How does a protein grip a surface crowded with negative charge? The site here, on the membrane protein TcaA from Bacillales, mixes aspartates and glutamates with tyrosines and leucines. A binder must accommodate both carboxylates, which are costly to strip of water, and nonpolar groups, which gain from burial.

The target sequence is: MPVKLKFNKDQIEKHQKNAEIKEDVQTFMEDYTDALNEAYEEEEFSYVSSYFKSDSKAADHIEDRVESGDDVEYSDPKVTKYSKNGDTVTIETEKKDKSGNTIRSQYVLDYDDLLSDFEIKSYTDI

The starting binder, a nanobody, is: QVQLQESGGGLVQPGGSLRLSCAASGTIIDGRRFGWYRQAPGKERELVASIGASGRTKYAESVEGRFTISRDNVKNTLYLQMNSLKPEDTAMYYCRDGGDKSWGQGTQVTVSS

Numbering runs sequentially along each chain, with no antibody scheme. All structures and outcomes are computed, with each change judged from a predicted interface rather than measured. Each step is compared with the parent sequence, the best design so far.

## Step 1: Two glycines

What happens with G52N in the binder's CDR2 loop and G99S in CDR3?

Result: The modelled interface deteriorates, and the parent sequence stays. Gly52 only grazes target Asp31 and Tyr51, and Gly99 target Ser50. The variant cannot be placed reliably, so contacts offer no explanation. Either position may need glycine's smallness or flexibility.

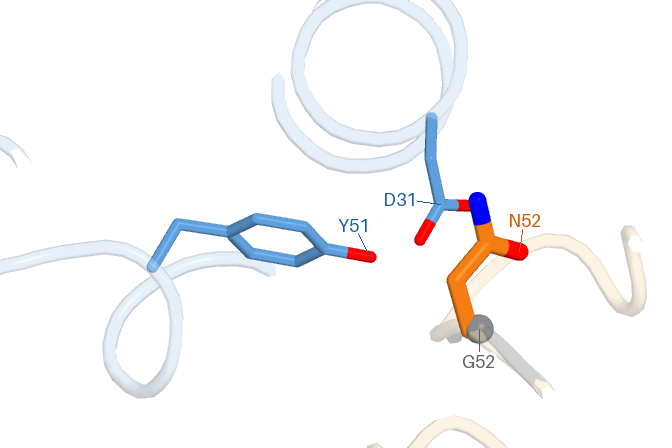
G52N overlaid on the parent's pose near target Asp31 and Tyr51, with the old side chain gray, the new one orange and target residues blue. The close-ups each come from a single predicted structure, whose polar contacts are dashed; only those that persist from model to model count as bonds in the text.

## Step 2: Position 53

What does a branched side chain do in CDR2, with A53V?

Result: The modelled interface is essentially unchanged, and valine is not kept. Like alanine, it rests against target Tyr51 and hydrogen-bonds to it through the backbone, and it also reaches target Ala35 and Tyr47. Binder Ser54 loses its hydrogen bond to target Asp31, perhaps offsetting the added packing.

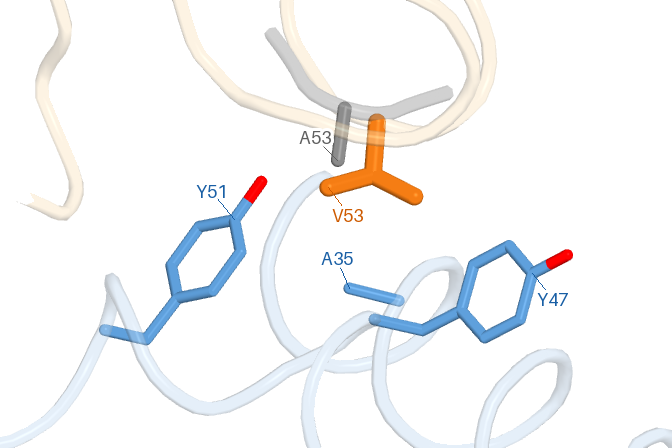
A53V with target Ala35, Tyr47 and Tyr51.

## Step 3: A ring and a charge

How does the design respond to G31F in CDR1 together with G98K in CDR3?

Result: The pair is predicted to stabilize the complex, and this becomes the parent sequence. Both glycines had only marginal contact. Now Phe31 lies against target Tyr47, while Lys98 forms a salt bridge with target Asp117. Binder Arg96 gives up its own bridge to Asp117 and its packing on target Leu115, and binder Lys101 stops packing on target Glu119. Aromatic burial and charge pairing are both plausible gains, but cannot be separated here.

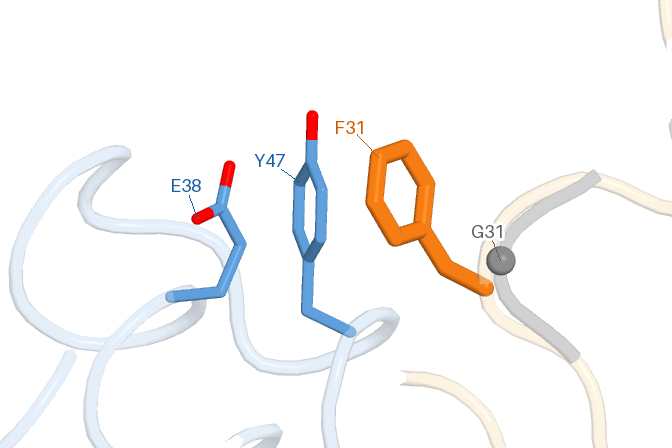
G31F with target Glu38 and Tyr47.

## Step 4: Positions 33 and 52

What follows from the hydrophobic substitutions R33F in CDR1 and G52L in CDR2?

Result: The variant is expected to be a much weaker binder and is dropped. Arg33 hydrogen-bonds to target Ser50, packs against Ser50 and Tyr51, and pairs with Asp117. Phenylalanine cannot supply those polar interactions, and leucine may crowd the space around Gly52. With no dependable pose, both explanations remain conjecture.

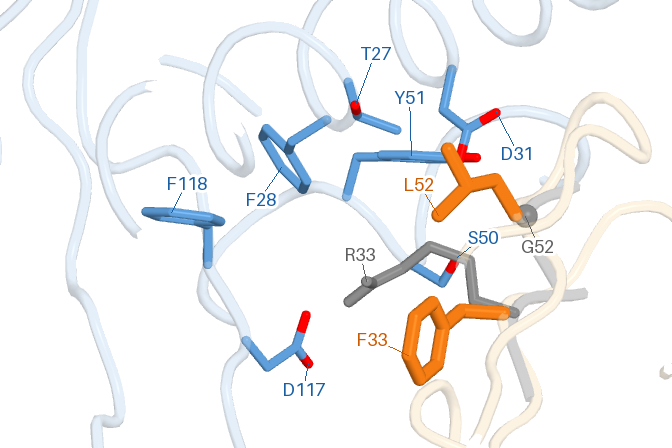
R33F and G52L overlaid on the parent's pose near target Asp31, Ser50, Tyr51 and Asp117.

## Step 5: Neighbors in CDR2

What if A53V returns, this time with S54I?

Result: The modelled interface improves greatly, and both substitutions are carried forward. Ser54 touched target Asp34 and hydrogen-bonded to Asp31; Ile54 instead spreads across target Asp34, Ala35, Glu38 and Tyr47. Val53 adds packing on Tyr47 and keeps the backbone bond to Tyr51, although binder Arg33 loses one hydrogen bond to target Ser50.

Since A53V alone made little difference in an earlier parent, isoleucine probably drives the gain, possibly with valine's help. Even acidic side chains have carbon stems that a hydrophobic residue can cover.

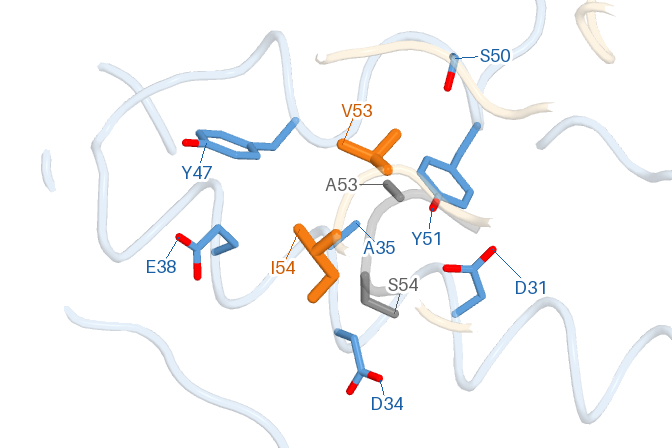
S54I and A53V with target Asp34, Ala35, Glu38, Tyr47 and Tyr51.

## Step 6: A charge reversal

How does D30R in CDR1 fare against an acidic target?

Result: The substitution is computed to be unfavorable and is discarded. Asp30 has no persistent contact with the target, whereas Arg30 hydrogen-bonds to target Tyr47 without finding a carboxylate partner. The contacts do not explain the decline, but evidently an extra bond and a complementary charge guarantee nothing.

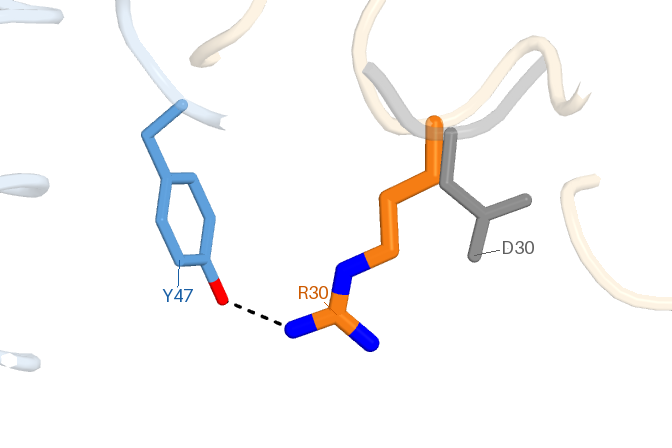
D30R with target Tyr47.

## Step 7: Position 96

And if a positive charge is removed from CDR3, with R96V?

Result: This design is expected to be a stronger binder and becomes the parent sequence. Arg96 is by now back against target Leu115, but has no salt bridge. Valine hardly reaches that leucine, yet binder Lys101 settles onto it, and framework Arg45 and Trp103 gain packing on target Leu114. Binder Leu47 leaves target Ser116. Removing a bulky, unpaired charge may let the neighbors close around the leucines.

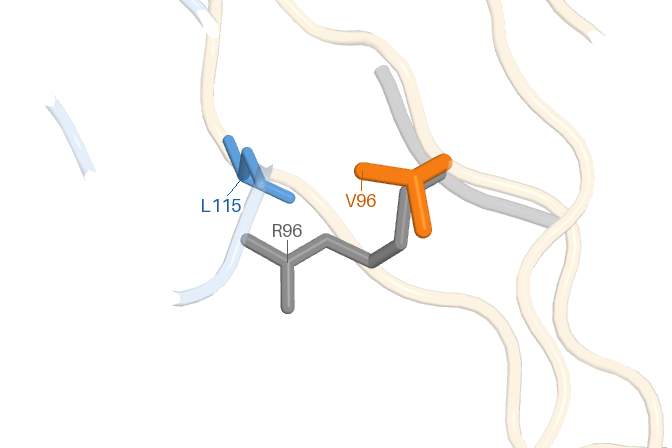
R96V with target Leu115.

## Step 8: One shorter, one longer

What is the net effect of R56A in CDR2 and G99L in CDR3?

Result: The modelled interface holds roughly level, so the parent sequence remains. Ala56 still touches target Asp31 but forfeits arginine's salt bridges to Glu30 and Asp34. Leu99 packs on target Ser50, which glycine only brushed, and binder Arg45 leaves target Leu114. The bridges may be worth little, or leucine may compensate for them.

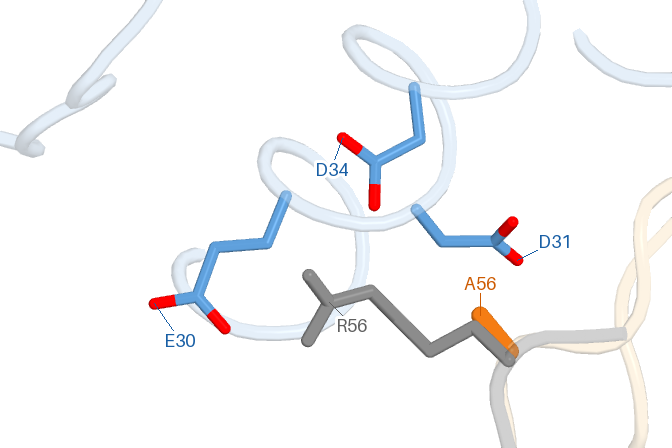
R56A with target Glu30, Asp31 and Asp34.

## Step 9: Position 98

What does exchanging charge for a ring do in CDR3, with K98F?

Result: Phenylalanine is predicted to destabilize the complex, and lysine stays. The ring packs against target Asp117 and additionally Leu115, but the salt bridge to Asp117 disappears. This lone substitution suggests that pairing with the carboxylate is worth more here than extra nonpolar contact.

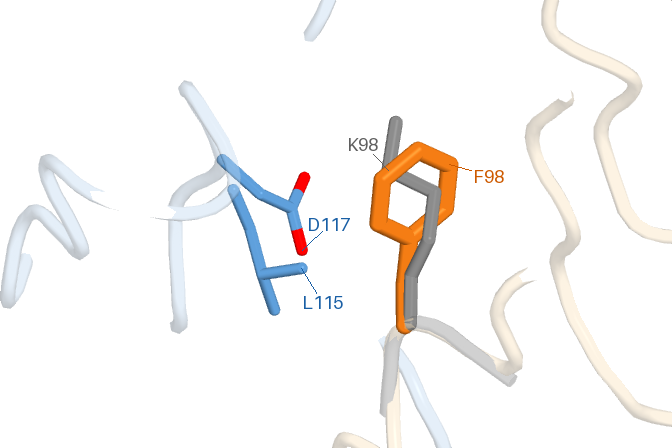
K98F with target Leu115 and Asp117.

## Step 10: Two flexible side chains

Where do V53M in CDR2 and K98Q in CDR3 take the design?

Result: The modelled interface deteriorates sharply, and neither is kept. Met53 preserves valine's contacts with target Tyr47 and Tyr51, but neighboring Ile54 loses Tyr47. Gln98 touches target Asp117 without a salt bridge, while binder Lys101 gains one to target Glu119. Disturbed CDR2 packing and the missing charge could both contribute.

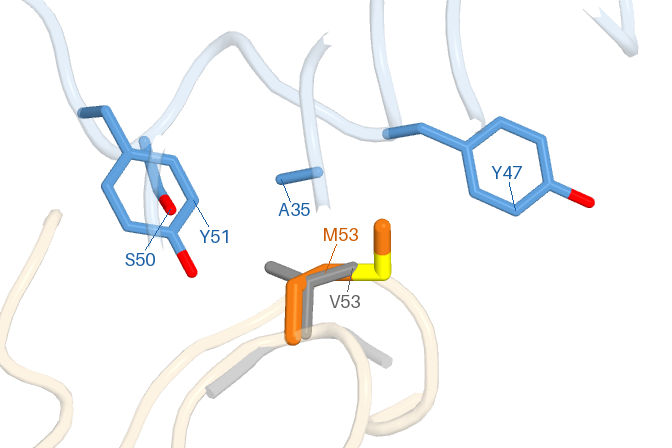
V53M with target Ala35, Tyr47, Ser50 and Tyr51.

## Step 11: Positions 33 and 96

What about R33Y in CDR1 alongside V96I in CDR3?

Result: The combination is computed to be highly unfavorable and is set aside. Arg33 in the parent bonds to the backbones of target Ser50 and Phe118 and pairs with Asp117; Tyr33 merely skims Asp31, Ser50 and Tyr51. Ile96 gains packing on target Leu115, but binder Val53 loses its bond to target Tyr51 and Ile54 leaves Tyr47. Losing arginine's network seems the likelier cause, though it is not isolated.

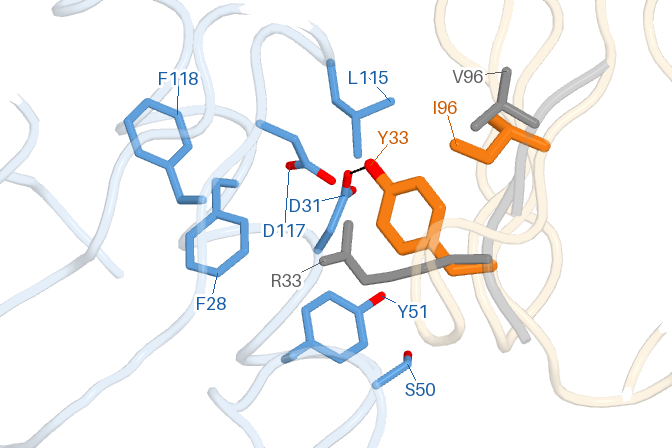
R33Y and V96I with target Ser50, Tyr51, Leu115, Asp117 and Phe118.

## Step 12: A hydroxyl

Does the single oxygen added by F31Y in CDR1 matter?

Result: Predicted binding stays about the same, and Phe31 is retained. Either ring lies against target Glu44, Ser46 and Tyr47, though binder Arg45 slips off target Leu114 in the variant. The hydroxyl gains no hydrogen bond to the target, so the ring appears to do the work.

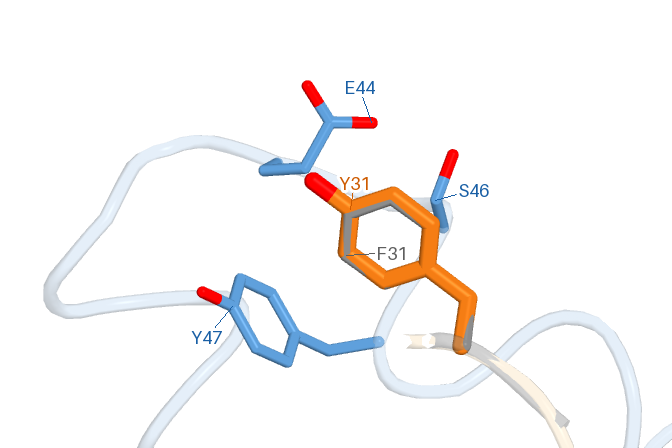
F31Y with target Glu44, Ser46 and Tyr47.

## Step 13: Arginines in CDR3

How do V96R and K98R perform together?

Result: A weaker binder is expected, so the parent sequence stands. Arg98 keeps the salt bridge to target Asp117 and adds a bond to the backbone of Ser116. Arg96 packs on target Leu115, while binder Lys101 loses that leucine and Arg45 loses target Leu114. This largely reverses step 7, pointing toward position 96, although K98R is untested alone.

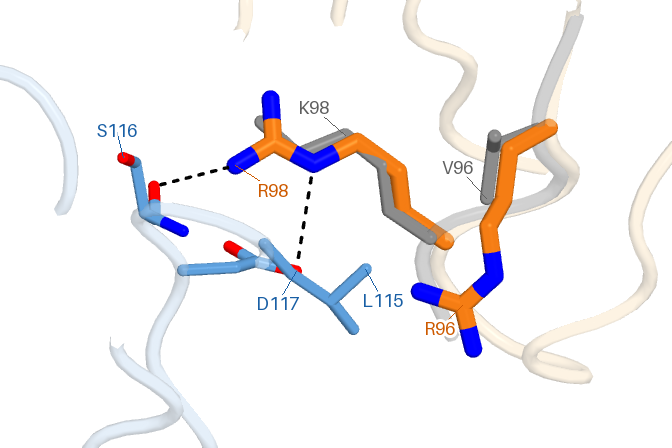
K98R and V96R with target Leu115, Ser116 and Asp117.

## Step 14: Positions 54 and 56

What comes of I54P and R56K, both in CDR2?

Result: Together they are predicted to destabilize the complex severely and are rejected. Pro54 retains target Asp34 and Ala35 but no longer covers Glu38 or Tyr47. Lys56, despite its charge, loses arginine's bridges to target Glu30 and Asp34. Since step 8 tolerated losing those bridges, proline's short reach or rigid backbone is the stronger suspect.

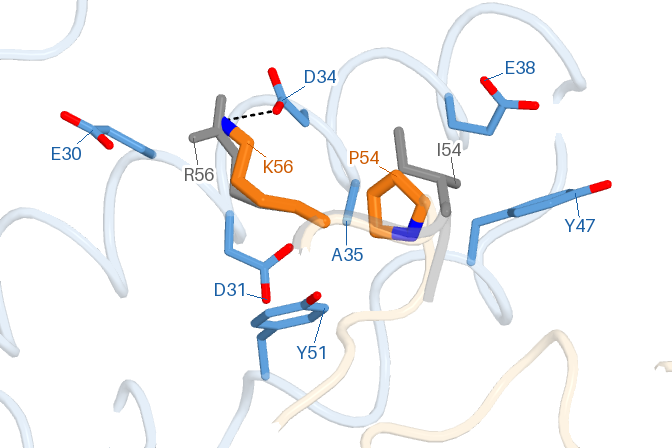
I54P and R56K with target Glu30, Asp34, Ala35, Glu38 and Tyr47.

## Step 15: Moving the ring

What happens when F31I and R33F shift the phenylalanine along CDR1?

Result: The modelled interface deteriorates markedly, and the parent sequence is kept. Ile31 makes no lasting contact where the ring covered target Glu44, Ser46 and Tyr47. Phe33 only grazes target Tyr51, and arginine's polar network is gone. Binder Val53 also loses its bond to Tyr51 and Ile54 its contact with Tyr47, suggesting that CDR1 helps seat CDR2.

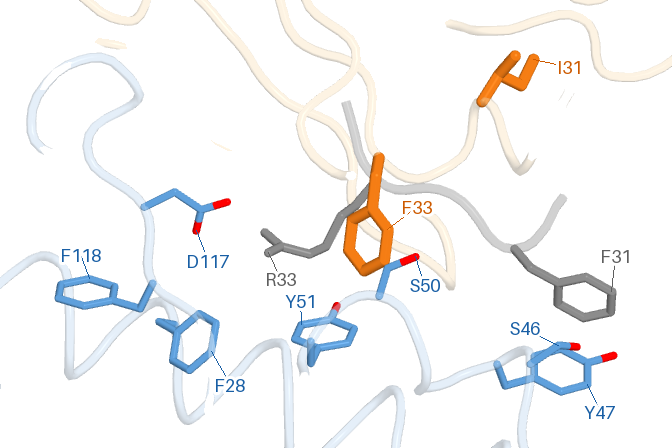
R33F and F31I with target Ser46, Tyr47, Ser50, Tyr51 and Asp117.

## Step 16: Positions 53 and 58

How does CDR2 take V53P combined with K58R?

Result: The pair is computed to be unfavorable and is not adopted. Pro53 still packs on target Tyr47 and Tyr51 but, lacking an amide hydrogen, loses the backbone bond. Arg58 bridges to target Glu30 and Asp31 instead of lysine's partner Asp24, while binder Arg56 switches from Glu30 to Asp31. Either the lost bond or the reshuffled charges could be responsible.

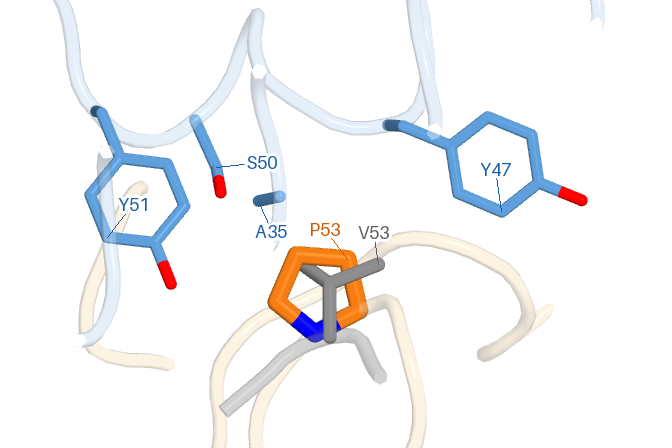
V53P with target Ala35, Tyr47, Ser50 and Tyr51.

## Step 17: Two amides

What do the polar but neutral R33N in CDR1 and K98N in CDR3 bring?

Result: Binding is expected to be far weaker, and both are discarded. Arg33 and Lys98 each pair with target Asp117, and asparagine has neither their charge nor their length. That is a plausible cause, but the variant's placement is too uncertain to reveal new contacts.

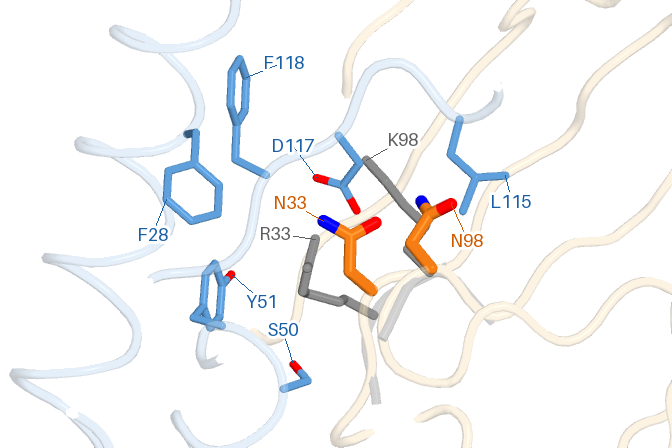
R33N and K98N with target Ser50, Tyr51, Asp117 and Phe118.

## Step 18: Charge at position 54

With acidic residues nearby, what does I54R do in CDR2?

Result: The modelled interface deteriorates, so isoleucine stays. Arg54 packs on target Asp34 and Glu38 and forms a salt bridge with the latter, but abandons Ala35 and Tyr47. Covering this nonpolar patch apparently counts for more than pairing with a charge beside it.

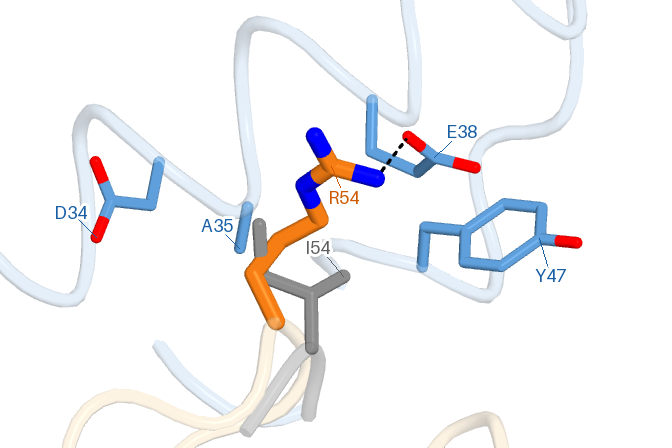
I54R with target Asp34, Ala35, Glu38 and Tyr47.

## Step 19: Two polar rings

How do R33W in CDR1 and K98Y in CDR3 compare with the parent sequence?

Result: They are predicted to destabilize the complex strongly and are not kept. Both rings can donate hydrogen bonds, but neither can reproduce the parent's salt bridges to target Asp117. No trustworthy pose emerges, so lost charge cannot be distinguished from excess bulk.

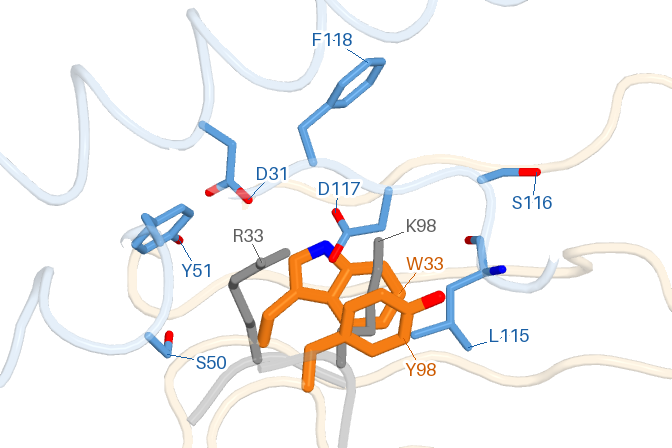
R33W and K98Y overlaid on the parent's pose near target Ser50, Tyr51, Leu115 and Asp117.

## What this target wants

The best design comes from step 7 and carries G31F, A53V, S54I, R96V and G98K. Its interface is confidently modelled, and it is expected to be a much stronger binder than the starting nanobody.

Its sequence is: QVQLQESGGGLVQPGGSLRLSCAASGTIIDFRRFGWYRQAPGKERELVASIGVIGRTKYAESVEGRFTISRDNVKNTLYLQMNSLKPEDTAMYYCVDKGDKSWGQGTQVTVSS

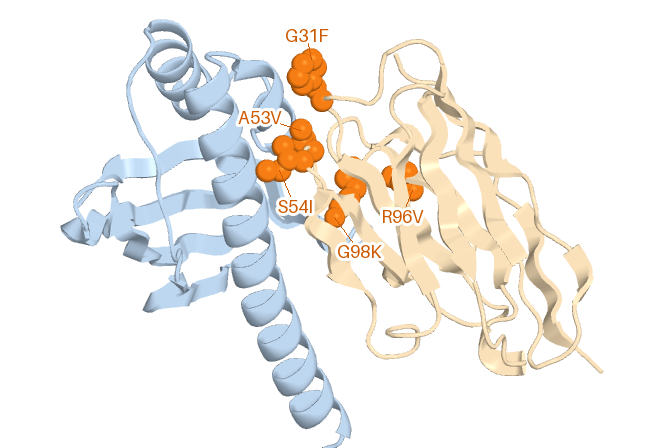
The final complex, with the target pale blue, the binder pale orange and side chains that differ from the start as orange spheres.

The predictions favor nonpolar cover around target Tyr47 and Tyr51: phenylalanine or tyrosine at binder position 31, a compact residue with a free backbone amide at 53, and isoleucine at 54. Around target Asp117 they favor long, positive side chains, namely Arg33 and Lys98. Every variant lacking Arg33 fares far worse, although each also carries another substitution.

At target Leu114 and Leu115, the models favor a small, neutral residue at binder position 96, with Tyr37, Arg45, Lys101 and Trp103 doing the packing. Binder Arg56 and Lys58 pair with the target's acidic helix, but their individual value is unproven.

The predictions argue against removing the charges that meet Asp117 and, less certainly, against proline at 53 or 54 and larger residues at 52. They also discourage adding positive charge simply because the target is acidic: arginine is computed to be unfavorable at binder positions 30, 54 and 96.